User: A histidine sits at one end of a largely helical site on the target, a type II secretion system GspF domain-containing protein from Desulfuromonas sp.

Target: MMTFHCKIGTSDGRVVEREFDAPDRQHLIVQLEEQGFHVFSVKRLFLAPFLRGAGGGKMGSRQFLAFNQEMVVLLRSGLPILQILDTIIERYESGRIRDVLREVREEIRAGGVLSEAFGRFPRHFPHLYIAALQAGERSGDLVVTLGRYIAYQKRVEAVRAKMRSAATYPILLS

Starting minibinder, 76 residues: SDYIEEFLEEAKELLEFLEEIIKALEKSPDTKENKEIIKEVKEIKDDLKDWVVEYKNLFYTDEEKAFMEKAAKAAQ

This is the structural model for those sequences.
């Protein structure tokens, strides 16, 4: 399954740009034309699956890394998870991300499991991250499993930065 | 409840994409920058493979892992 960035025309005359998953370019074009869209361009996002596992979706990759680094620092200090979430939530401006973190906190306050609480928001928290939380719950050492996830995030960001600065594969970086 | 299964499927797809990216980069000009990028992507691939093994050990029994390996070979 590949991710594509497409510029399409809708039946009501609007031109929009959207991302789609498909097995290949031809399947996607046929699918979109069958739905009544006019396809102006299709560009494969080679790095999309690579970035998806490390990024925070709507949170953005840098903000999500900072969030996780702060989580680990507070976990190492021995604070209970609800107090950690209270502390982190105070640092966010009002908006969707803060509301999502508040909902996660309330699920945990009600006795929910950490990984399941975060897992309710897949648009903000990738599956690799949720699995790391679940692994920490199972093993009893959330600091270790989140630390491994943070190392992964840093490596992905380092590769992305090198590709951007080198301008070696601008089509691959899209 | 299904997070580990989703992780394993996503990791499989990501490993396949990393192989594809490495192949594409290896066909590019042999510059110092390209060599460094290839090295970093290979390290991410190796780390992800180790991550998959670690999580399988944590969430599945030896019998379940053997079943999954047998099923994966039969699908290829």
């Amino acid at each position: 399954m590949m991710t594509f960035h497409c510029k399409i025309g809708t039946s009501d005359g609007r031109v929009v740009e959207r991302e789609f998953d498909a097995p290949d370019r031809q399947h996607l074009i046929v699918q979109l034309e069958e739905q009544g869209f006019h396809v102006f361009s299709v560009k494969r996002l080679f790095l999309a699956p690579f970035l998806r596992g490390a990024g925070g979706g709507k949170m953005g990759s840098r903000q999500f890394l900072a969030f996780n680094q702060e989580m680990v620092v507070l976990l190492r200090s021995g604070l209970p998870i609800l107090q950690i979430l209270d502390t982190i939530i105070e640092r966010y401006e009002s908006g969707r991300i803060r509301d999502v973190l508040r909902e996660v906190r309330e699920e945990i306050r009600a006795g929910g499991v950490l990984s399941e609480a975060f897992g309710r928001f897949p648009r903000h928290f990738p599956h690799l991250y949720i699995a790391a939380l679940q692994a920490g719950e199972r093993s009893g050492d959330l600091v270790v499993t989140l630390g491994r996830y943070i190392a992964y995030q840093k490596r992905v960001e380092a590769v992305r930065a090198k590709m951007r600065s080198a301008a070696t594969y601008p089509i691959l970086l899209s | 409840s299904d997070y580990i299964e989703e992780f394993l499927e996503e990791a499989k797809e990501l490993l396949e994409f990393l192989e594809e990216i490495i192949k594409a980069l290896e066909k590019s000009p042999d510059t110092k920058e390209n060599k460094e990028i290839i090295k970093e992507v290979k390290e991410i691939k190796d780390d992800l493979k180790d991550w998959v093994v670690e999580y399988k050990n944590l969430f599945y029994t030896d019998e379940e892992k053997a079943f999954m390996e047998k099923a994966a070979k039969a699908a290829q």

How does the binder meet that histidine?

Expert: Its first helix places E6 and E10 against it, at target position H127, while its second runs past target R148, Y152 and R155. All structures and binding outcomes here are computed, not measured.

User: The first step is E10D+E43D. Binder E10 hydrogen-bonds to target H127, and E43 forms a salt bridge with R155. What happens?

Expert: Predicted binding is weaker, so the starting design stays. The binder cannot be placed reliably. Aspartate keeps the charge but may be too short at either position.

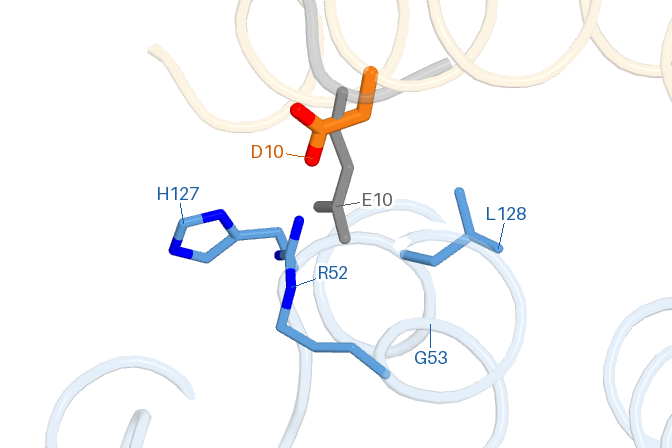
E10D near target H127 and L128, with the old side chain gray, the new one orange and target residues blue. Each close-up shows one of several predicted models, with close polar atoms joined by dashes; the discussion ignores those that don't recur across predictions.

User: What about E43L+Y55F? Besides E43's bridge, this involves Y55, which lies against target A131, A132 and A135.

Expert: Predicted binding is stronger, making this the working design. L43 rests on R155, F55 meets L128, A131 and A135, and binder L48 gains Y152. Leucine may suit arginine's hydrocarbon stem, and phenylalanine the nonpolar patch, but their effects aren't separated.

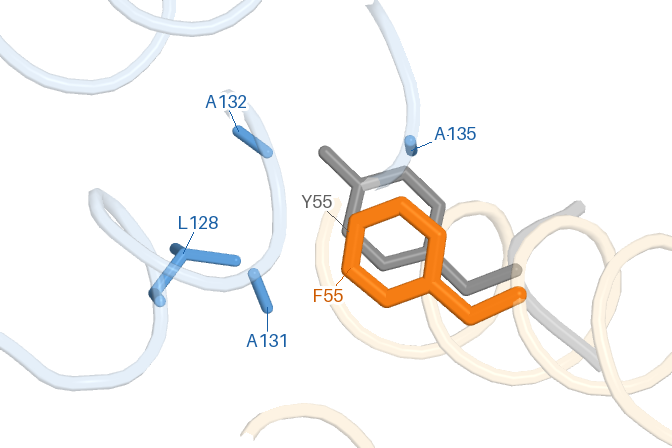
Y55F beside target L128, A131, A132 and A135.

User: And I4V+F17V+I44L? I4 touches target A131 and Q134; F17 covers F46, L47, P49 and F50; I44 meets F50, R155, V156 and V159.

Expert: All are carried forward, with stronger predicted binding. Both valines largely lose contact, L44 trades V159 for Y152, and binder I21 reaches M163. The helices may seat better with less bulk.

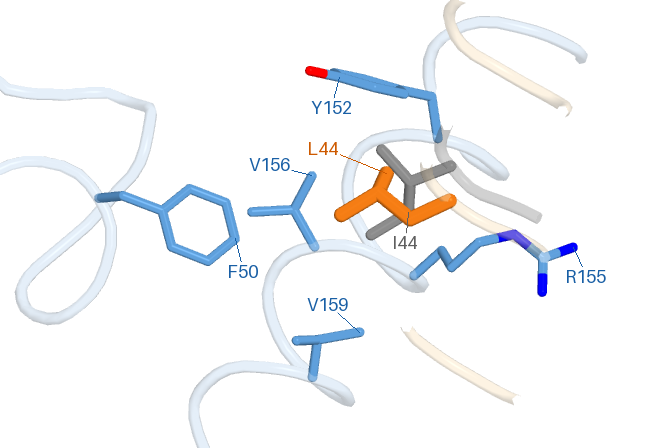
I44L among target F50, Y152, R155, V156 and V159.

User: In E33L+V41S, the second helix's E33 starts against target A166, while V41 only grazes V159.

Expert: Predicted binding strengthens, and both are kept. L33 adds K162, as does binder E36, while S41 remains peripheral. Leucine plausibly suits the alanine and lysine's stem, though neither replacement is isolated.

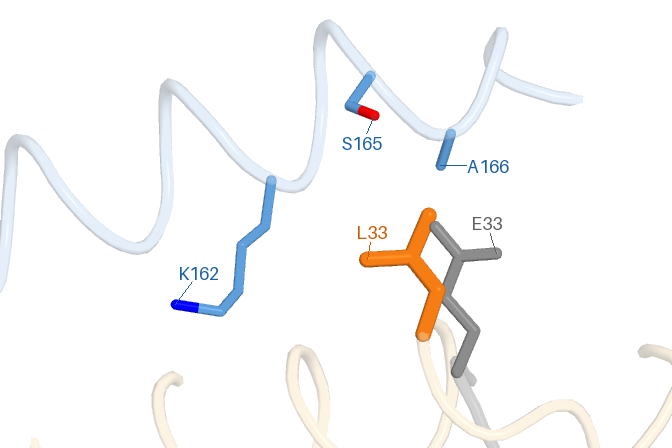
E33L beside target K162, S165 and A166.

User: How does Y3L+I37V+L48W fare? Y3 rests on target G119 and I130, I37 on K162 and M163, and L48 on Y152.

Expert: Predicted binding is far weaker, so it is dropped. No dependable pose emerges. Tryptophan might crowd Y152, or the smaller residues might leave gaps.

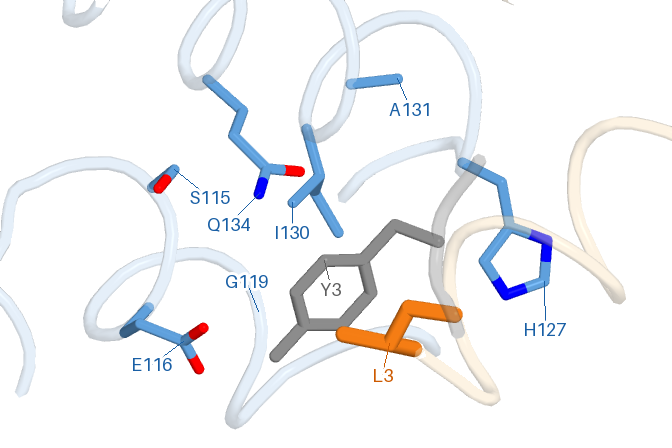
Y3L overlaid on the earlier pose, near target G119 and I130.

User: Consider E10S+F55V, at the hydrogen bond to target H127 and the ring against L128 and A131.

Expert: The pair is discarded for much weaker predicted binding. The pose is uncertain, but both shorter side chains could fall short of their partners.

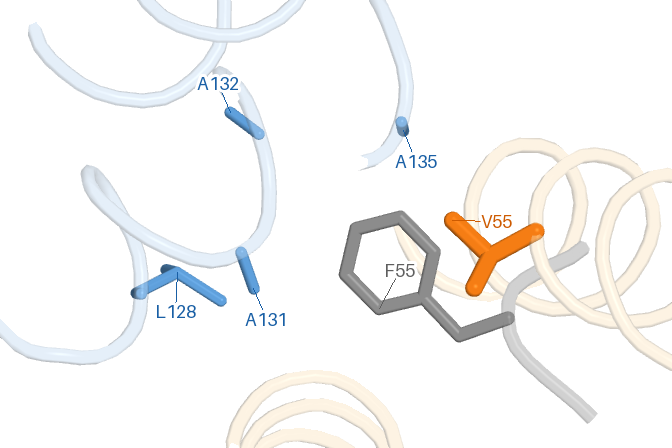
F55V near target L128 and A131.

User: What of V4Y+I37L+D47E? V4 brushes target A131 and Q134, I37 meets K162 and M163, and D47 bridges to R155.

Expert: Predicted binding weakens sharply, leaving the working design unchanged. Y4 finds no stable partner, yet L37 and E47 keep theirs, so the contacts don't explain so large a loss.

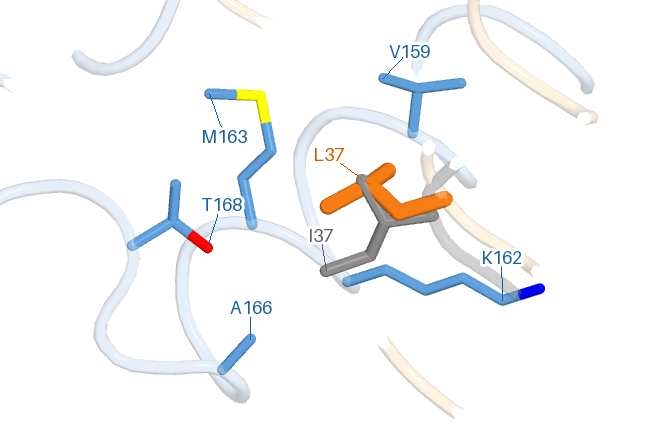
I37L beside target K162 and M163.

User: Take Y3F+E16Q+E40H. Y3 lies on target G119 and I130; E16 and E40 pair with R44 and R155, respectively.

Expert: This is set aside, with far weaker predicted binding and no trustworthy pose. Removing negative charges opposite arginines is a plausible cause.

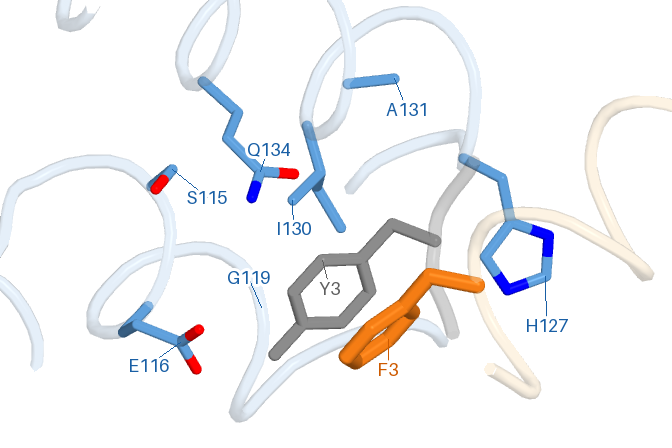
Y3F superimposed on the earlier pose, near target G119 and I130.

User: And Y3P+K49E? Y3 has those same partners, while K49 has no consistent target contact.

Expert: Predicted binding is essentially unchanged, and the pair isn't adopted. P3 still touches I130, and E49 stays free. The aromatic ring seems dispensable, and proline is often tolerated in a helix's first turn.

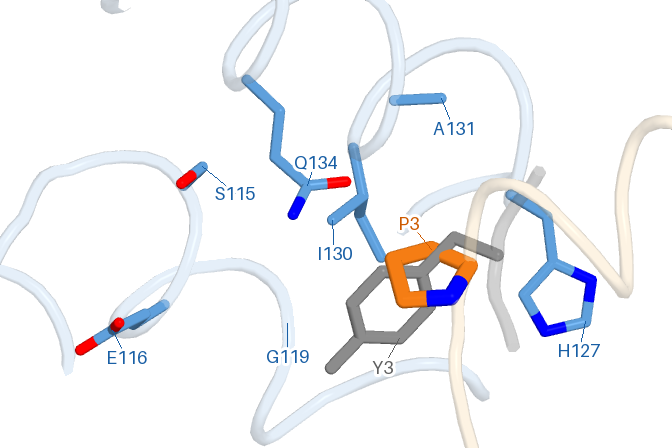
Y3P near target G119, H127 and I130.

User: What does L33E+W51I do? L33 touches target K162 and A166, while W51 spans L128, A132, R148 and Y149.

Expert: Weaker predicted binding keeps the working design in place. E33 retains just A166, and I51 touches only Y152. Isoleucine probably cannot replace tryptophan's broad surface, though reverting position 33 may also matter.

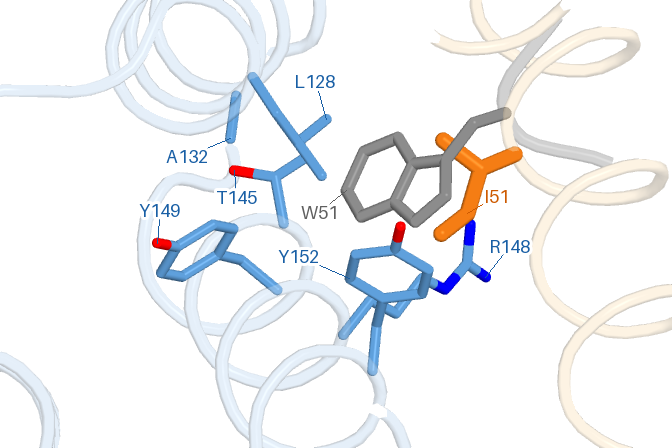
W51I among target L128, A132, R148, Y149 and Y152.

User: With E36A+D50T, E36 starts against target K162, and D50 skims R148.

Expert: Predicted binding is much weaker, and neither is retained. The binder shifts, leaving A36 faintly touching L128 and A131 and T50 without a steady partner. Those acids may have helped orient it along a positively charged face.

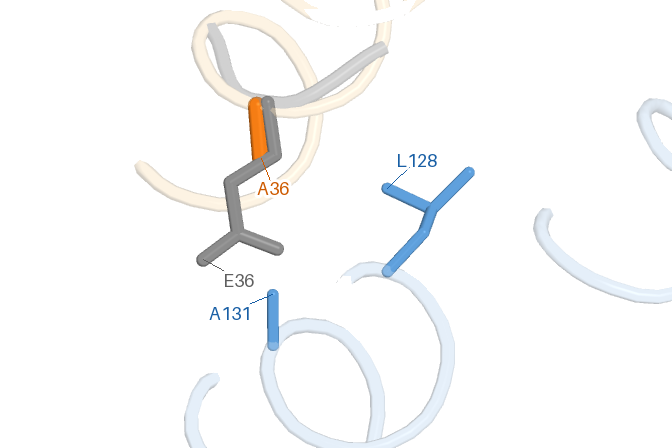
E36A near target L128 and A131, with the old binder overlaid on the new pose.

User: How about E16R+F55E? E16 pairs with target R44, and F55 sits on L128 and A131.

Expert: It is dropped because predicted binding is far weaker. No pose is convincing. Arginine could repel R44, and glutamate would put charge on a nonpolar patch.

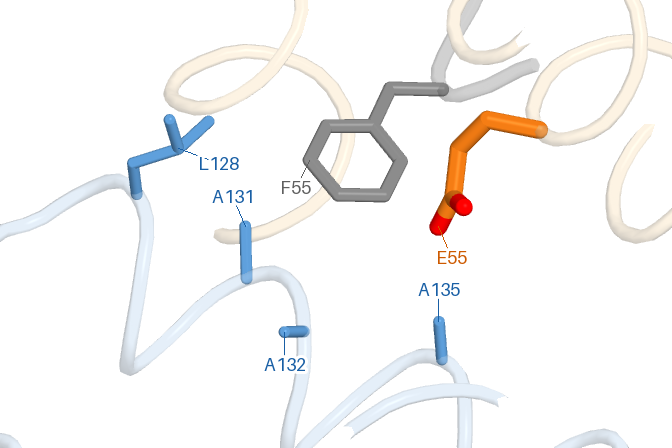
F55E near target L128, A131, A132 and A135.

User: For A24D+D47N, A24 has no regular contact, and D47 forms a salt bridge with target R155.

Expert: Much weaker predicted binding rules the pair out. The binder adopts another pose, where neither new residue holds a contact. Losing D47's charge may matter, but D24 could also disturb the first helix.

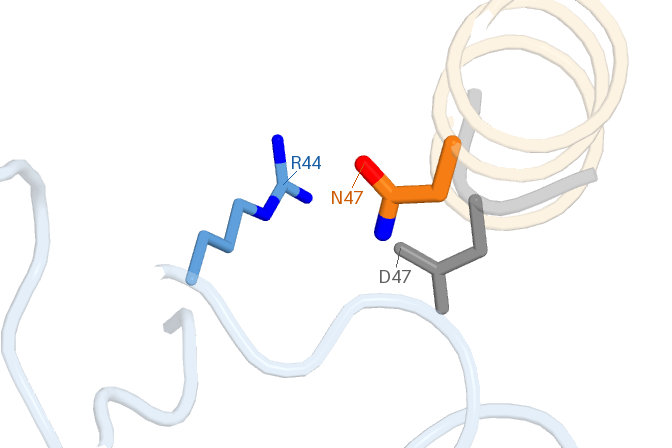
D47N with target R44, the old binder superimposed on the new pose.

User: And S28D+F55V? Loop residue S28 grazes target I171, while F55 meets L128 and A131.

Expert: Predicted binding is markedly weaker, so the working design stands. Neither D28 nor V55 stays in contact. Every nonaromatic replacement at 55 accompanies a large loss, suggesting a ring is needed, although each comes with another change.

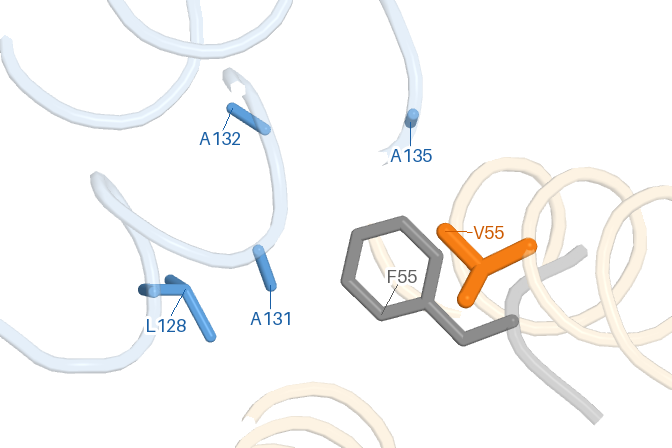
F55V beside target L128, A131, A132 and A135.

User: What follows from Y3P+E54L? Y3 touches target G119 and I130, and E54 bridges to R148.

Expert: This gives stronger predicted binding and becomes the working design. P3 meets H127 and I130, while L54 hardly reaches R148. Binder V4, L44 and W51 gain A131, F50 and T145, respectively. Y3P made little difference alongside K49E, hinting that L54 helps, perhaps by letting its neighbors settle.

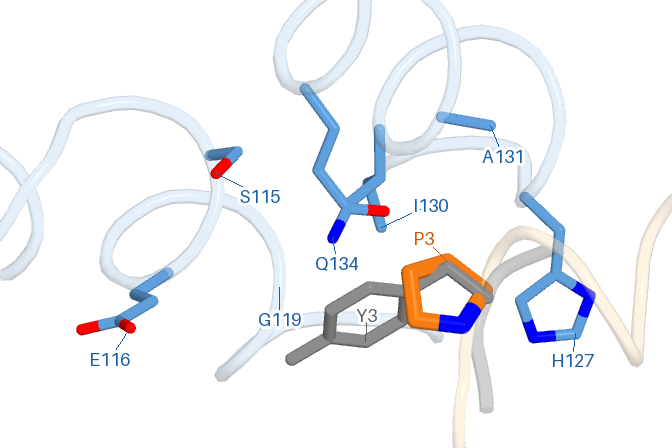
Y3P beside target H127 and I130.

User: Which design is best overall, and what does this target want?

Expert: That last design, whose predicted binding is far stronger than the start's, with a confidently modelled interface: SDPVEEFLEEAKELLEVLEEIIKALEKSPDTKLNKEIIKESKLLKDDLKDWVVLFKNLFYTDEEKAFMEKAAKAAQ

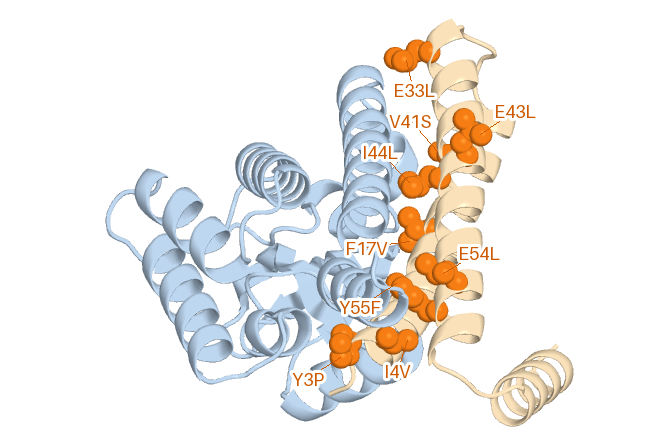
The final complex, target pale blue and binder pale orange, with side chains that differ from the start as orange spheres.

Because replacements come in groups, individual preferences are inferred. The predictions favor an aromatic core, with binder W51 spanning target L128 to Y149 and F55 on L128 and the nearby alanines. They favor aliphatic side chains along the second helix: L33 and I37 at target K162, L43 at R155, and L44 and L48 at Y152.

Around these, they favor E10 reaching target H127, acidic E40 and D47 facing R155, and E36 beside K162. Not every salt bridge appears necessary, since leucine serves at 43 and 54, and small residues suffice at 3, 4 and 17. They argue against shrinking 10, 51 or 55, charging 55, adding bulk at 4 or 48, and removing the acids at 16, 36, 40 or 47.